# Tuning a nanobody against an AbiEii/AbiGii family nucleotidyl transferase

The target is an AbiEii/AbiGii toxin family protein from Onygenales, or possibly one domain of it: MSQAVSRTYTAQQGYTLDAASAEADYRHLLSAAYCICQILEGKGIPFVFMNGYSLVLRGNQRPTRDVDIAIGCTMSQLTQVISEGQRILRPSYPVFGVMRIFVQTGGPIDPGFPEIYVMADLIVSPGSYTAAEEALASTESMTVNTDLGRKDFPVLSILSILTSKLESYYARVEKNDHIDILFLIEKFPESVRAIRHRLDKRQCNVFINVYRARILGDHSPISRAMDVLGIM

The starting binder is a nanobody: QVQLQESGGGLVQPGGSLRLSCAASGLSIRIKFGSWYRQAPGKERELVATTESDGDSTQYADSVKGRFTISRDNAKNTVSLQMNSLKPEDTAVYYCNLLLRRDGESNFYWGQGTQVTVSS

Predicted starting complex, target first:
Amino acid sequence: MSQAVSRTYTAQQGYTLDAASAEADYRHLLSAAYCICQILEGKGIPFVFMNGYSLVLRGNQRPTRDVDIAIGCTMSQLTQVISEGQRILRPSYPVFGVMRIFVQTGGPIDPGFPEIYVMADLIVSPGSYTAAEEALASTESMTVNTDLGRKDFPVLSILSILTSKLESYYARVEKNDHIDILFLIEKFPESVRAIRHRLDKRQCNVFINVYRARILGDHSPISRAMDVLGIM
Amino acid sequence: QVQLQESGGGLVQPGGSLRLSCAASGLSIRIKFGSWYRQAPGKERELVATTESDGDSTQYADSVKGRFTISRDNAKNTVSLQMNSLKPEDTAVYYCNLLLRRDGESNFYWGQGTQVTVSS
């Protein structure tokens, strides 16, 4: 007989869970993020929210459908810790490098919005885990108001995420990268000013040139972005 | 959107060889990790082999060590599995699983699966 508290998903169930998770909104993602924080903090495991969700925690309005987290432990340790989570479904089979979990949110967990299992990718690198190590070394704190009070969430530094976004934007001009870069410039201008000397000037210029080419009217936003980035 | 294209499966006699390929297509993507999993009828999915983006490390299930070799071609964004000395126990659907970096985010992608059948 399997243990009564073991919560796993088969590979087939994973496809269904993935598709359903696309309906998650900000409330579902925050409930999932809080749950994961409680578990990892309770075991003293270092972690940092990364990618698009790190910007959502900073107040970005661009939606994202999943929660990405760099984890400072081994996959064996992570499996042990996650298996204790009552709200969490983990793969029923061993995985490498990243554990995709689904976190129960809404419904009986969070009255006031519908039940959705939120997809979260918990990233550990085998051996060096350089992606997780780099993210953990570049951590800032964001205080967010939750249904359970104010909570501090560890997120990627503005330098790290802006550098990554500018690099991606330079390689390919994508709408989501544009939105995220502009969000950081407009909402954290003093933080950007403090680190702009560490940004690649060519990448910053590509962003400004594309922004200028697309704006149809008022140029004030471009002038402010140029001022923040230190571009003449 | 990102698409994975798996190939190389089929029917082979015991002792034979097959080479599976998994190619990722899409603009400005990079493979961070590549893995092959397999699932036989009535069994759970199992990890077969892994490789990192830089090729610094590989890992193999005990049941395939010495017979299977995972490799990658960064220029083609392709991860391959060379399967030698095939046994009936290797019969399964093989799935490519890639962690890809795109749009400043890293996401898991699964292939559709390719059947490998080892029988006389």

The binder's framework and its CDR1 and CDR2 loops gather around the target's Tyr93 and Phe96. Its CDR3 loop runs past the target's Val98 and Asn51 into a charged area containing Arg62, Lys165, Arg172, Glu174 and Asp177.

Residues are numbered sequentially along each chain, not by an antibody scheme. All structures and binding effects here are computed rather than measured.

## 1. S35I

If we introduce S35I, should we expect the binder to improve? No, expect a large decline. Ser35 in CDR1 only grazes the target's Phe96, and with isoleucine there the binder has no reliable modelled placement. The larger, branched side chain may not fit. We keep the starting design.

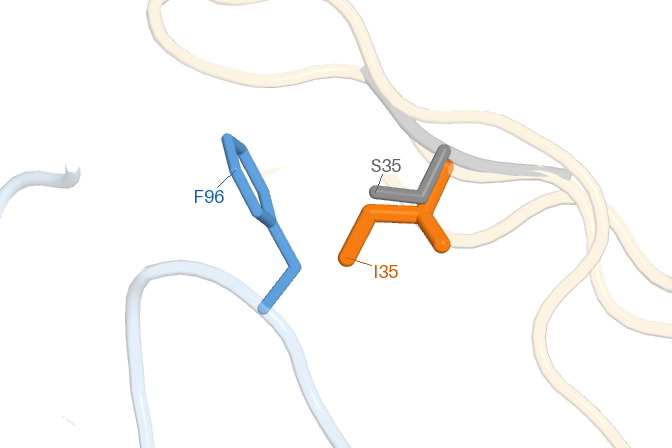
S35I beside the target's Phe96, overlaid on the earlier pose, with the old side chain gray, the new one orange and target residues blue. Here and below, any dashes link polar atoms that lie close in one sampled model; the discussion ignores those that don't recur across predictions.

## 2. R102S and D103N

What do R102S and D103N do to predicted affinity? They raise it. In CDR3, Arg102 sits near the target's like-charged Arg172, while Asp103 forms a salt bridge with Arg172 but lies near the acidic Glu174 and Asp177. Ser102 makes no lasting contact, and Asn103 keeps the backbone hydrogen bond to the target's Lys165.

Relief of repulsion plausibly outweighs the lost bridge, though neither edit can be credited alone. Both carry forward.

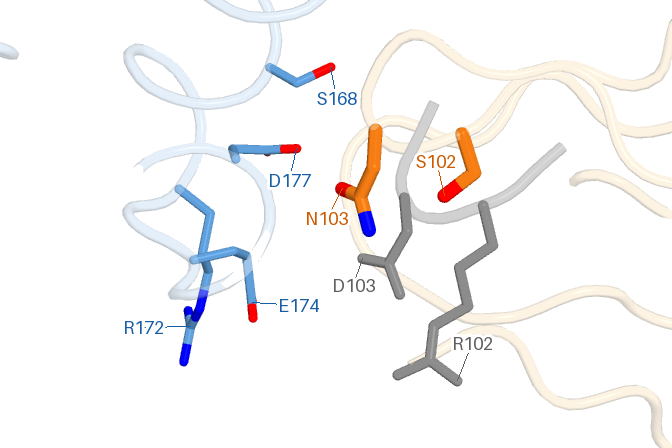
R102S and D103N near the target's Arg172, Glu174 and Asp177.

## 3. F33Y, G34F and N103T

Are F33Y, G34F and N103T together a gain or a loss? The prediction is a heavy loss, with no dependable pose. Before the edits, Phe33 in CDR1 rests against the target's Phe96, Gly97, Val98 and Pro126, Gly34 has no stable contact, and Asn103 bonds through the backbone to the target's Lys165. Added bulk in CDR1 may disturb the packing, but the culprit is unclear. We drop all three.

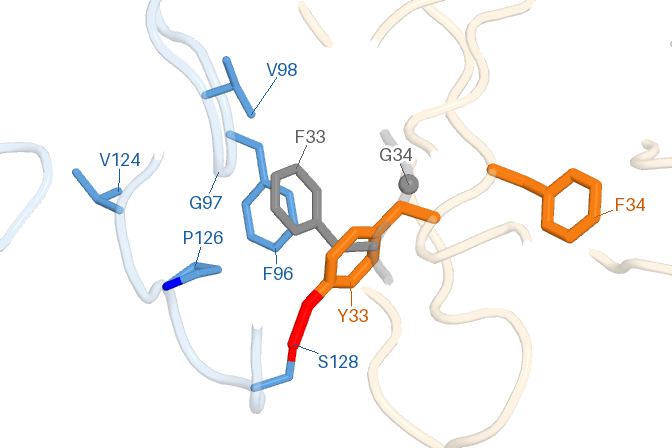
F33Y and G34F near the target's Phe96, Gly97, Val98 and Pro126.

## 4. S28V

Is S28V predicted to improve on the best design so far? Yes, it is an improvement. Ser28 in CDR1 brushes the target's Ser168 and Ala171, whereas valine holds no contact. Elsewhere, the binder's Glu52 settles against the target's Phe96, but the contacts give no clear reason for the gain. S28V stays.

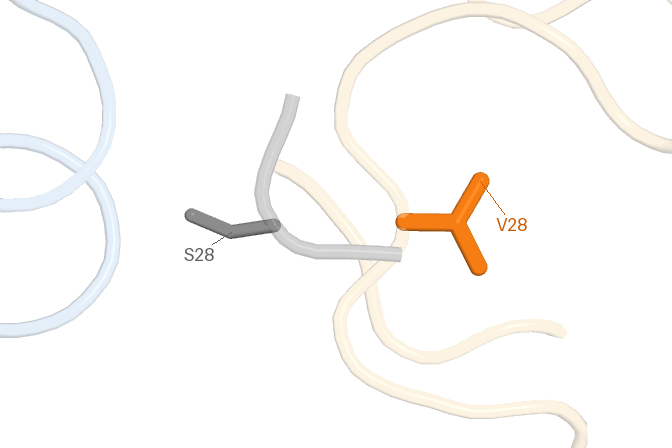
S28V, with the old binder overlaid on the new pose and no target residue near enough to draw.

## 5. S106N

Is S106N worth making? Probably, since a gain in binding is predicted. Both serine and asparagine at this CDR3 position make a backbone hydrogen bond to the target's Asn51. The longer asparagine also reaches the target's Met50, and that extra packing may explain the benefit. It joins the best design so far.

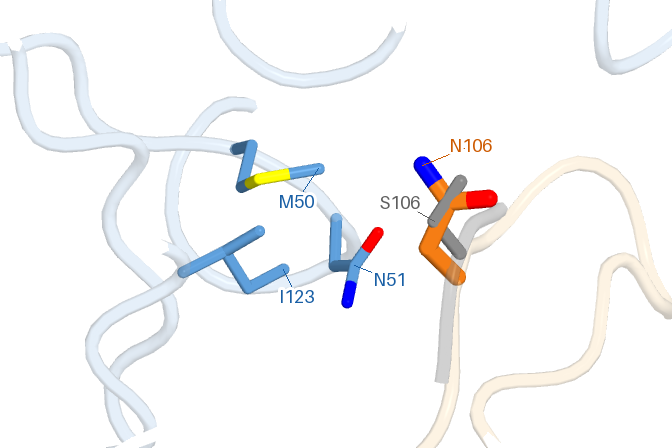
S106N beside the target's Met50, Asn51 and Ile123.

## 6. G104D and F108Y

What is the verdict on G104D with F108Y? Unfavourable, with weaker predicted binding. Both sit in CDR3. Gly104 makes a backbone hydrogen bond to the target's Ser168, which aspartate loses, and the binder's Asn103 lets go of the target's Lys165.

Tyr108 keeps phenylalanine's contacts with the target's Val98, Arg100 and Asp121 and adds a hydrogen bond to the Val98 backbone. The lost bonds cast suspicion on Asp104, without proving it responsible. Neither edit is kept.

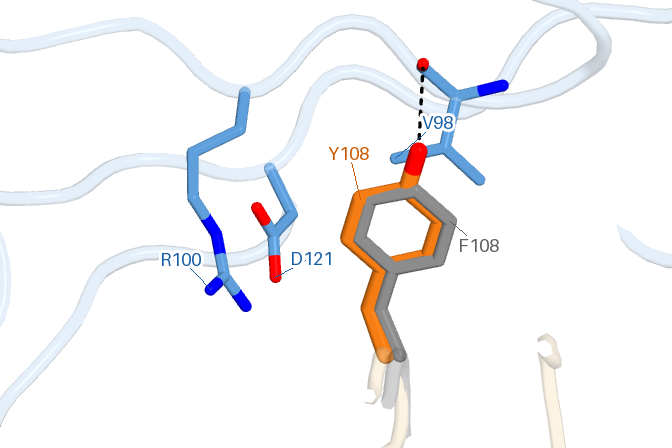
F108Y against the target's Val98, Arg100 and Asp121.

## 7. G34A, G104D and E105S

Should we expect G34A, G104D and E105S to help? No, expect a steep decline. Position 34 stays out of contact. Glu105 in CDR3 lies against the target's Asn51, hydrogen-bonds to the Gly52 backbone and forms salt bridges with Arg62 and Lys165, whereas serine merely skims Asn51 and Asp68.

Asp104 takes over the bridges, but loses the bond to the target's Ser168 and approaches its acidic Asp177 and Asp180. The framework's Glu44 also loses its hold. Moving the charge along the loop seems a poor substitute, although the edits' effects are entangled. We discard them.

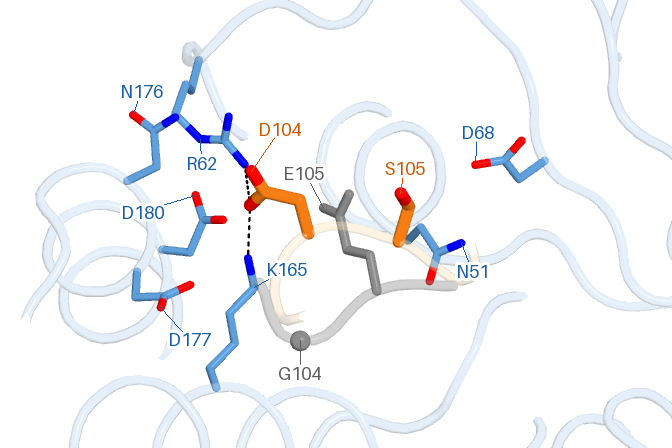
G104D and E105S near the target's Asn51, Arg62, Lys165, Asp177 and Asp180.

## 8. S57V and N106S

How do S57V and N106S affect affinity? They are predicted to reduce it. Val57 in CDR2 gives up serine's faint contact with the target's Ser128. Ser106 keeps the backbone bond to the target's Asn51 but no longer reaches Met50. Undoing step 5 could account for the decline, leaving valine's role uncertain. The best design so far stands.

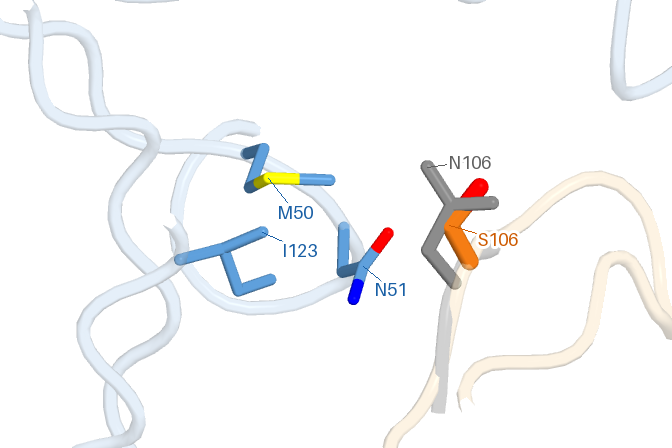
N106S beside the target's Met50, Asn51 and Ile123.

## 9. R30T, Q59E and E105T

Would you call R30T, Q59E and E105T a gain or a loss? They look like a major loss in the prediction, which cannot place the binder with confidence. Arg30 in CDR1 normally pairs with the target's Glu167, and Glu105 with the target's Arg62 and Lys165. Threonine can form neither kind of salt bridge. Q59E also puts a charge in CDR2 at the edge of the target's Phe96. Any of these could contribute, and none is kept.

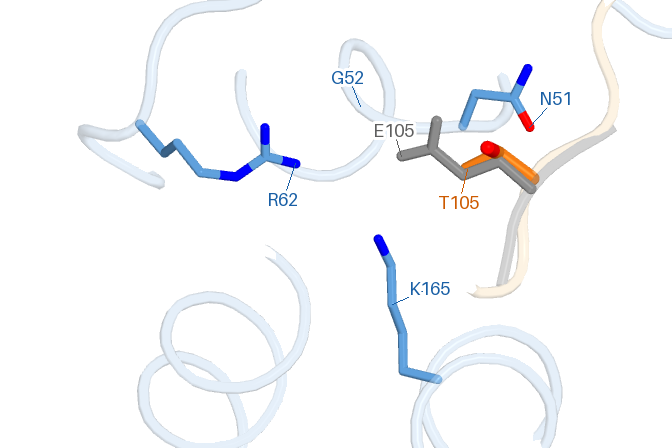
E105T overlaid on the earlier pose, near the target's Asn51, Gly52, Arg62 and Lys165.

## 10. G104D

Is G104D alone predicted to beat the best design so far? No, it is a long way behind, and no convincing pose emerges. Glycine lacks a side chain and can adopt unusual backbone angles, which may let the loop approach the target's Ser168 closely enough to bond. Aspartate brings bulk and charge, and here it is harmful by itself. Gly104 remains.

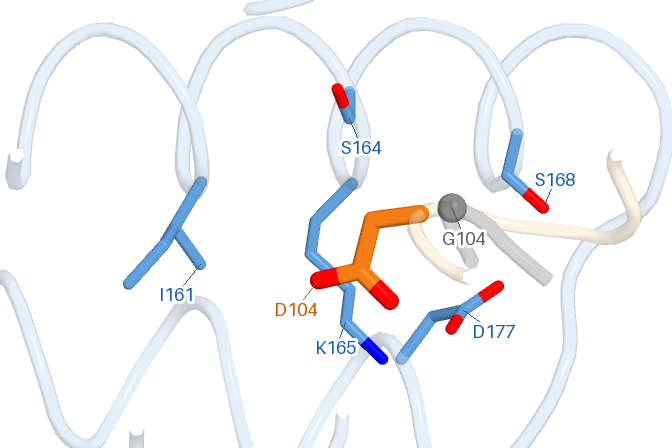
G104D overlaid on the earlier pose, near the target's Ser164, Lys165, Ser168 and Asp177.

## 11. K32I, N106S and F108Y

Is the combination of K32I, N106S and F108Y worthwhile? Probably so, as binding is predicted to rise. Lys32 in CDR1 hardly meets the target's Ala131, while isoleucine nestles against it, a natural hydrophobic pairing. Tyr108 again hydrogen-bonds to the target's Val98 backbone and packs against Arg100.

Ser106 gives up the target's Met50. Since asparagine fares better in step 5, the gain probably comes from one or both of the other edits. All three carry forward.

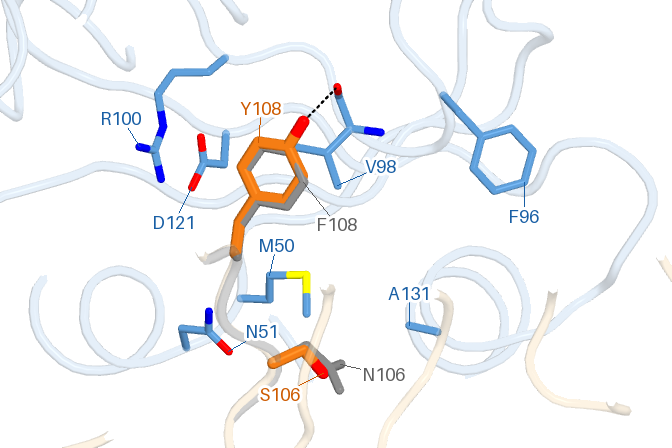
F108Y and N106S with the target's Met50, Asn51, Val98, Arg100 and Asp121.

## 12. G104D

How does G104D fare in this updated design? Very unfavourably, with much weaker predicted binding. Aspartate trades glycine's backbone bonds with the target's Ser164 and Ser168 for contacts with Asn51 and Gly52 and salt bridges with Arg62 and Lys165, close to the like-charged Asp180.

Meanwhile, the framework's Glu44 and Arg45 lose hydrogen bonds to the target's Ala11 and Tyr15. New salt bridges apparently cannot pay for a disturbed fit, so we keep glycine.

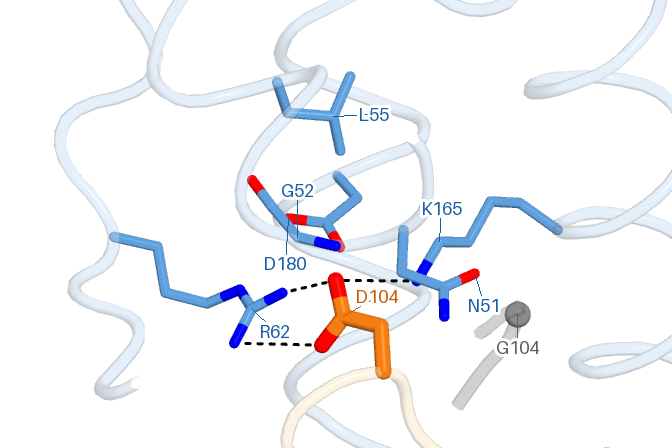
G104D near the target's Gly52, Arg62, Lys165 and Asp180, with the old binder overlaid on the new pose.

## 13. E105G and Y108H

If we introduce E105G and Y108H, should binding improve? No, expect a sharp fall, with no trustworthy pose. Glycine removes the carboxylate that pairs with the target's Arg62 and Lys165. Histidine offers a smaller, more polar ring where tyrosine lies against the target's Val98, Arg100 and Asp121. The result fits the earlier losses involving Glu105, but histidine may share the blame. Both edits are dropped.

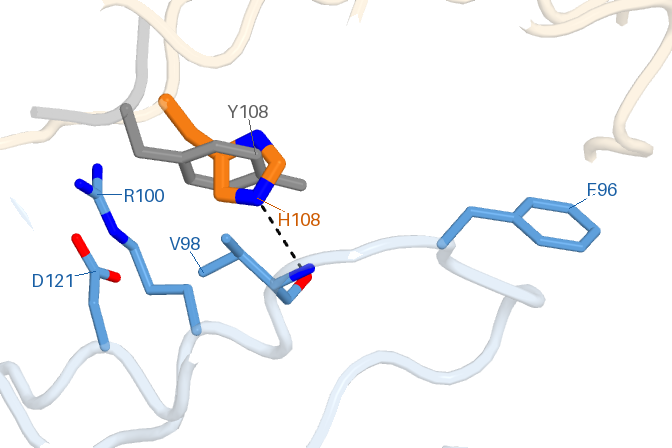
Y108H near the target's Phe96, Val98, Arg100 and Asp121.

## 14. S53R

What does S53R do to predicted affinity? It leaves it about the same. Ser53 in CDR2 has no persistent contact, while arginine reaches the target's Tyr129. The binder's Glu52 and Glu105 also gain some packing. Perhaps ordering a long, flexible side chain costs as much as these contacts return. We stay with serine.

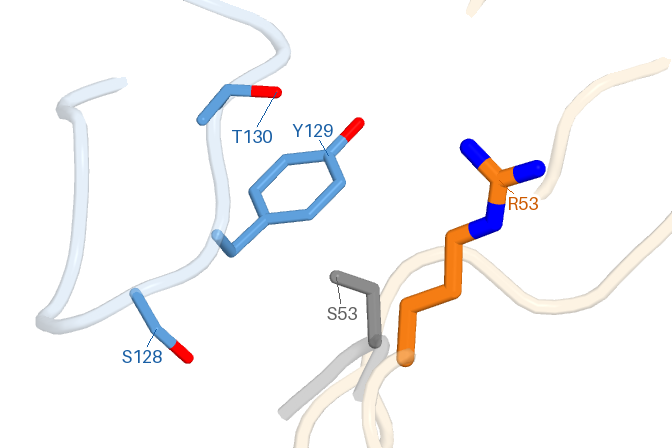
S53R beside the target's Ser128, Tyr129 and Thr130.

## 15. S35N, N103T and N107H

Do S35N, N103T and N107H amount to a gain or a loss? A loss, according to the prediction. Asn35 sits more firmly against the target's Phe96 than serine does. Thr103 touches the target's Glu174 but loses the backbone bond to Lys165, and His107 in CDR3, like asparagine, only grazes the target.

The binder's Ile32 also leaves the target's Ala131. These losses may outweigh the new packing, though no single edit is isolated. None carries forward.

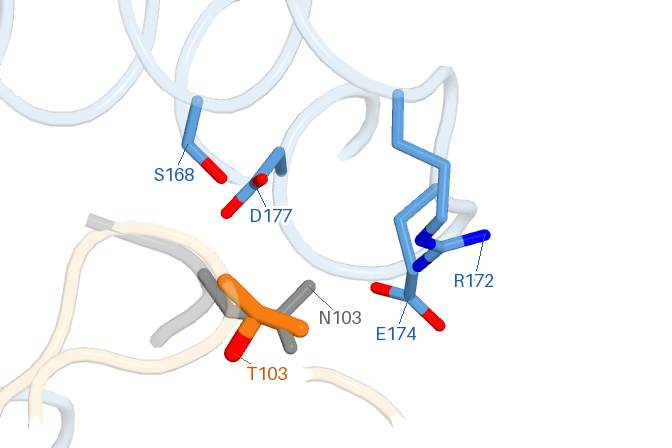
N103T near the target's Ser168, Arg172, Glu174 and Asp177.

## 16. Y108L

Is Y108L predicted to improve on the best design so far? No, the two are roughly equal. Leucine keeps the packing on the target's Val98 and the backbone bond to Arg100, but loses tyrosine's other contacts. The binder's Arg30 gains a salt bridge with the target's Glu134, and its Asn107 a hydrogen bond to the target's Asn51, which may compensate. Tyrosine's hydroxyl thus seems dispensable, though Tyr108 stays.

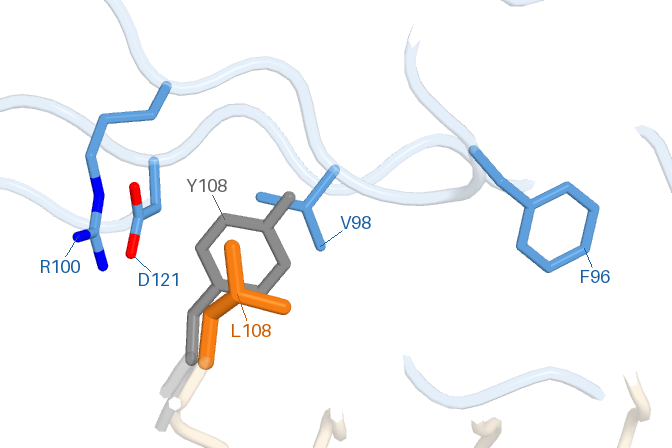
Y108L against the target's Phe96, Val98, Arg100 and Asp121.

## 17. N103R and E105V

Are N103R and E105V worth making? Probably not, as binding is predicted to fall steeply. Arg103 loses the backbone bond to the target's Lys165 and only brushes Ser160, Thr163 and Ser164. Val105 lies against the target's Asn51 and Ser164 but cannot replace glutamate's salt bridges or its bond to Gly52.

The binder's Gly104 and Tyr108 lose backbone bonds too, suggesting that the pair unsettles much of CDR3. We keep neither.

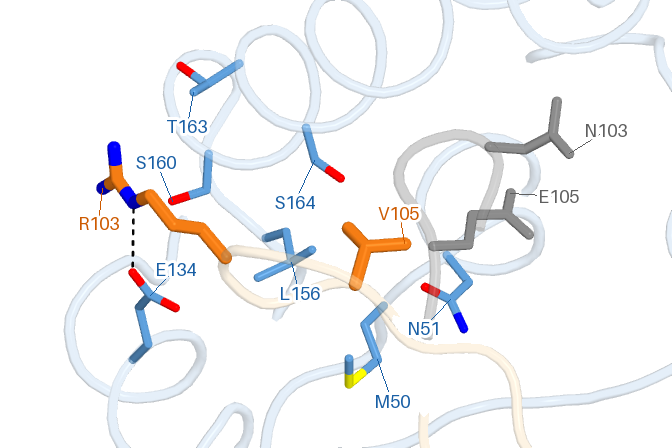
N103R and E105V near the target's Asn51, Ser160, Thr163 and Ser164.

## What the predictions favor

The best design overall comes from step 11 and carries S28V, K32I, R102S, D103N and F108Y. It has a confidently modelled interface and is predicted to bind far better than the start.

Its sequence is: QVQLQESGGGLVQPGGSLRLSCAASGLVIRIIFGSWYRQAPGKERELVATTESDGDSTQYADSVKGRFTISRDNAKNTVSLQMNSLKPEDTAVYYCNLLLRSNGESNYYWGQGTQVTVSS

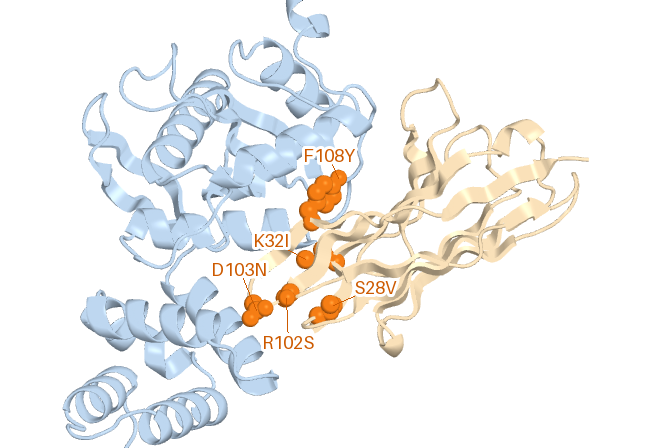
The final complex, with the target pale blue, the binder pale orange and side chains that differ from the start as orange spheres.

The predictions favor a snug, largely hydrophobic surface around the target's Tyr93, Phe96 and Val98, supplied by the binder's Phe33, Tyr37, Leu47, Leu99 and their neighbours. Framework residues Glu44 and Arg45 add hydrogen bonds to the target's Ala11 and Tyr15, and Ile32 covers its Ala131. Position 108 suits a large side chain that can pack on the target's Val98, with tyrosine and leucine about equal.

In CDR3, they favor neutral Ser102 and Asn103 near the target's mixed charges, glycine at 104 against its Ser164 and Ser168, and glutamate at 105 facing its Arg62 and Lys165. Either serine or asparagine at 106 keeps the backbone bond to the target's Asn51, with asparagine ahead in the one direct comparison.

They argue against isoleucine at 35 and aspartate at 104, each damaging alone. Replacing Glu105 also looks risky, since every variant that does so fares far worse, though always alongside other edits.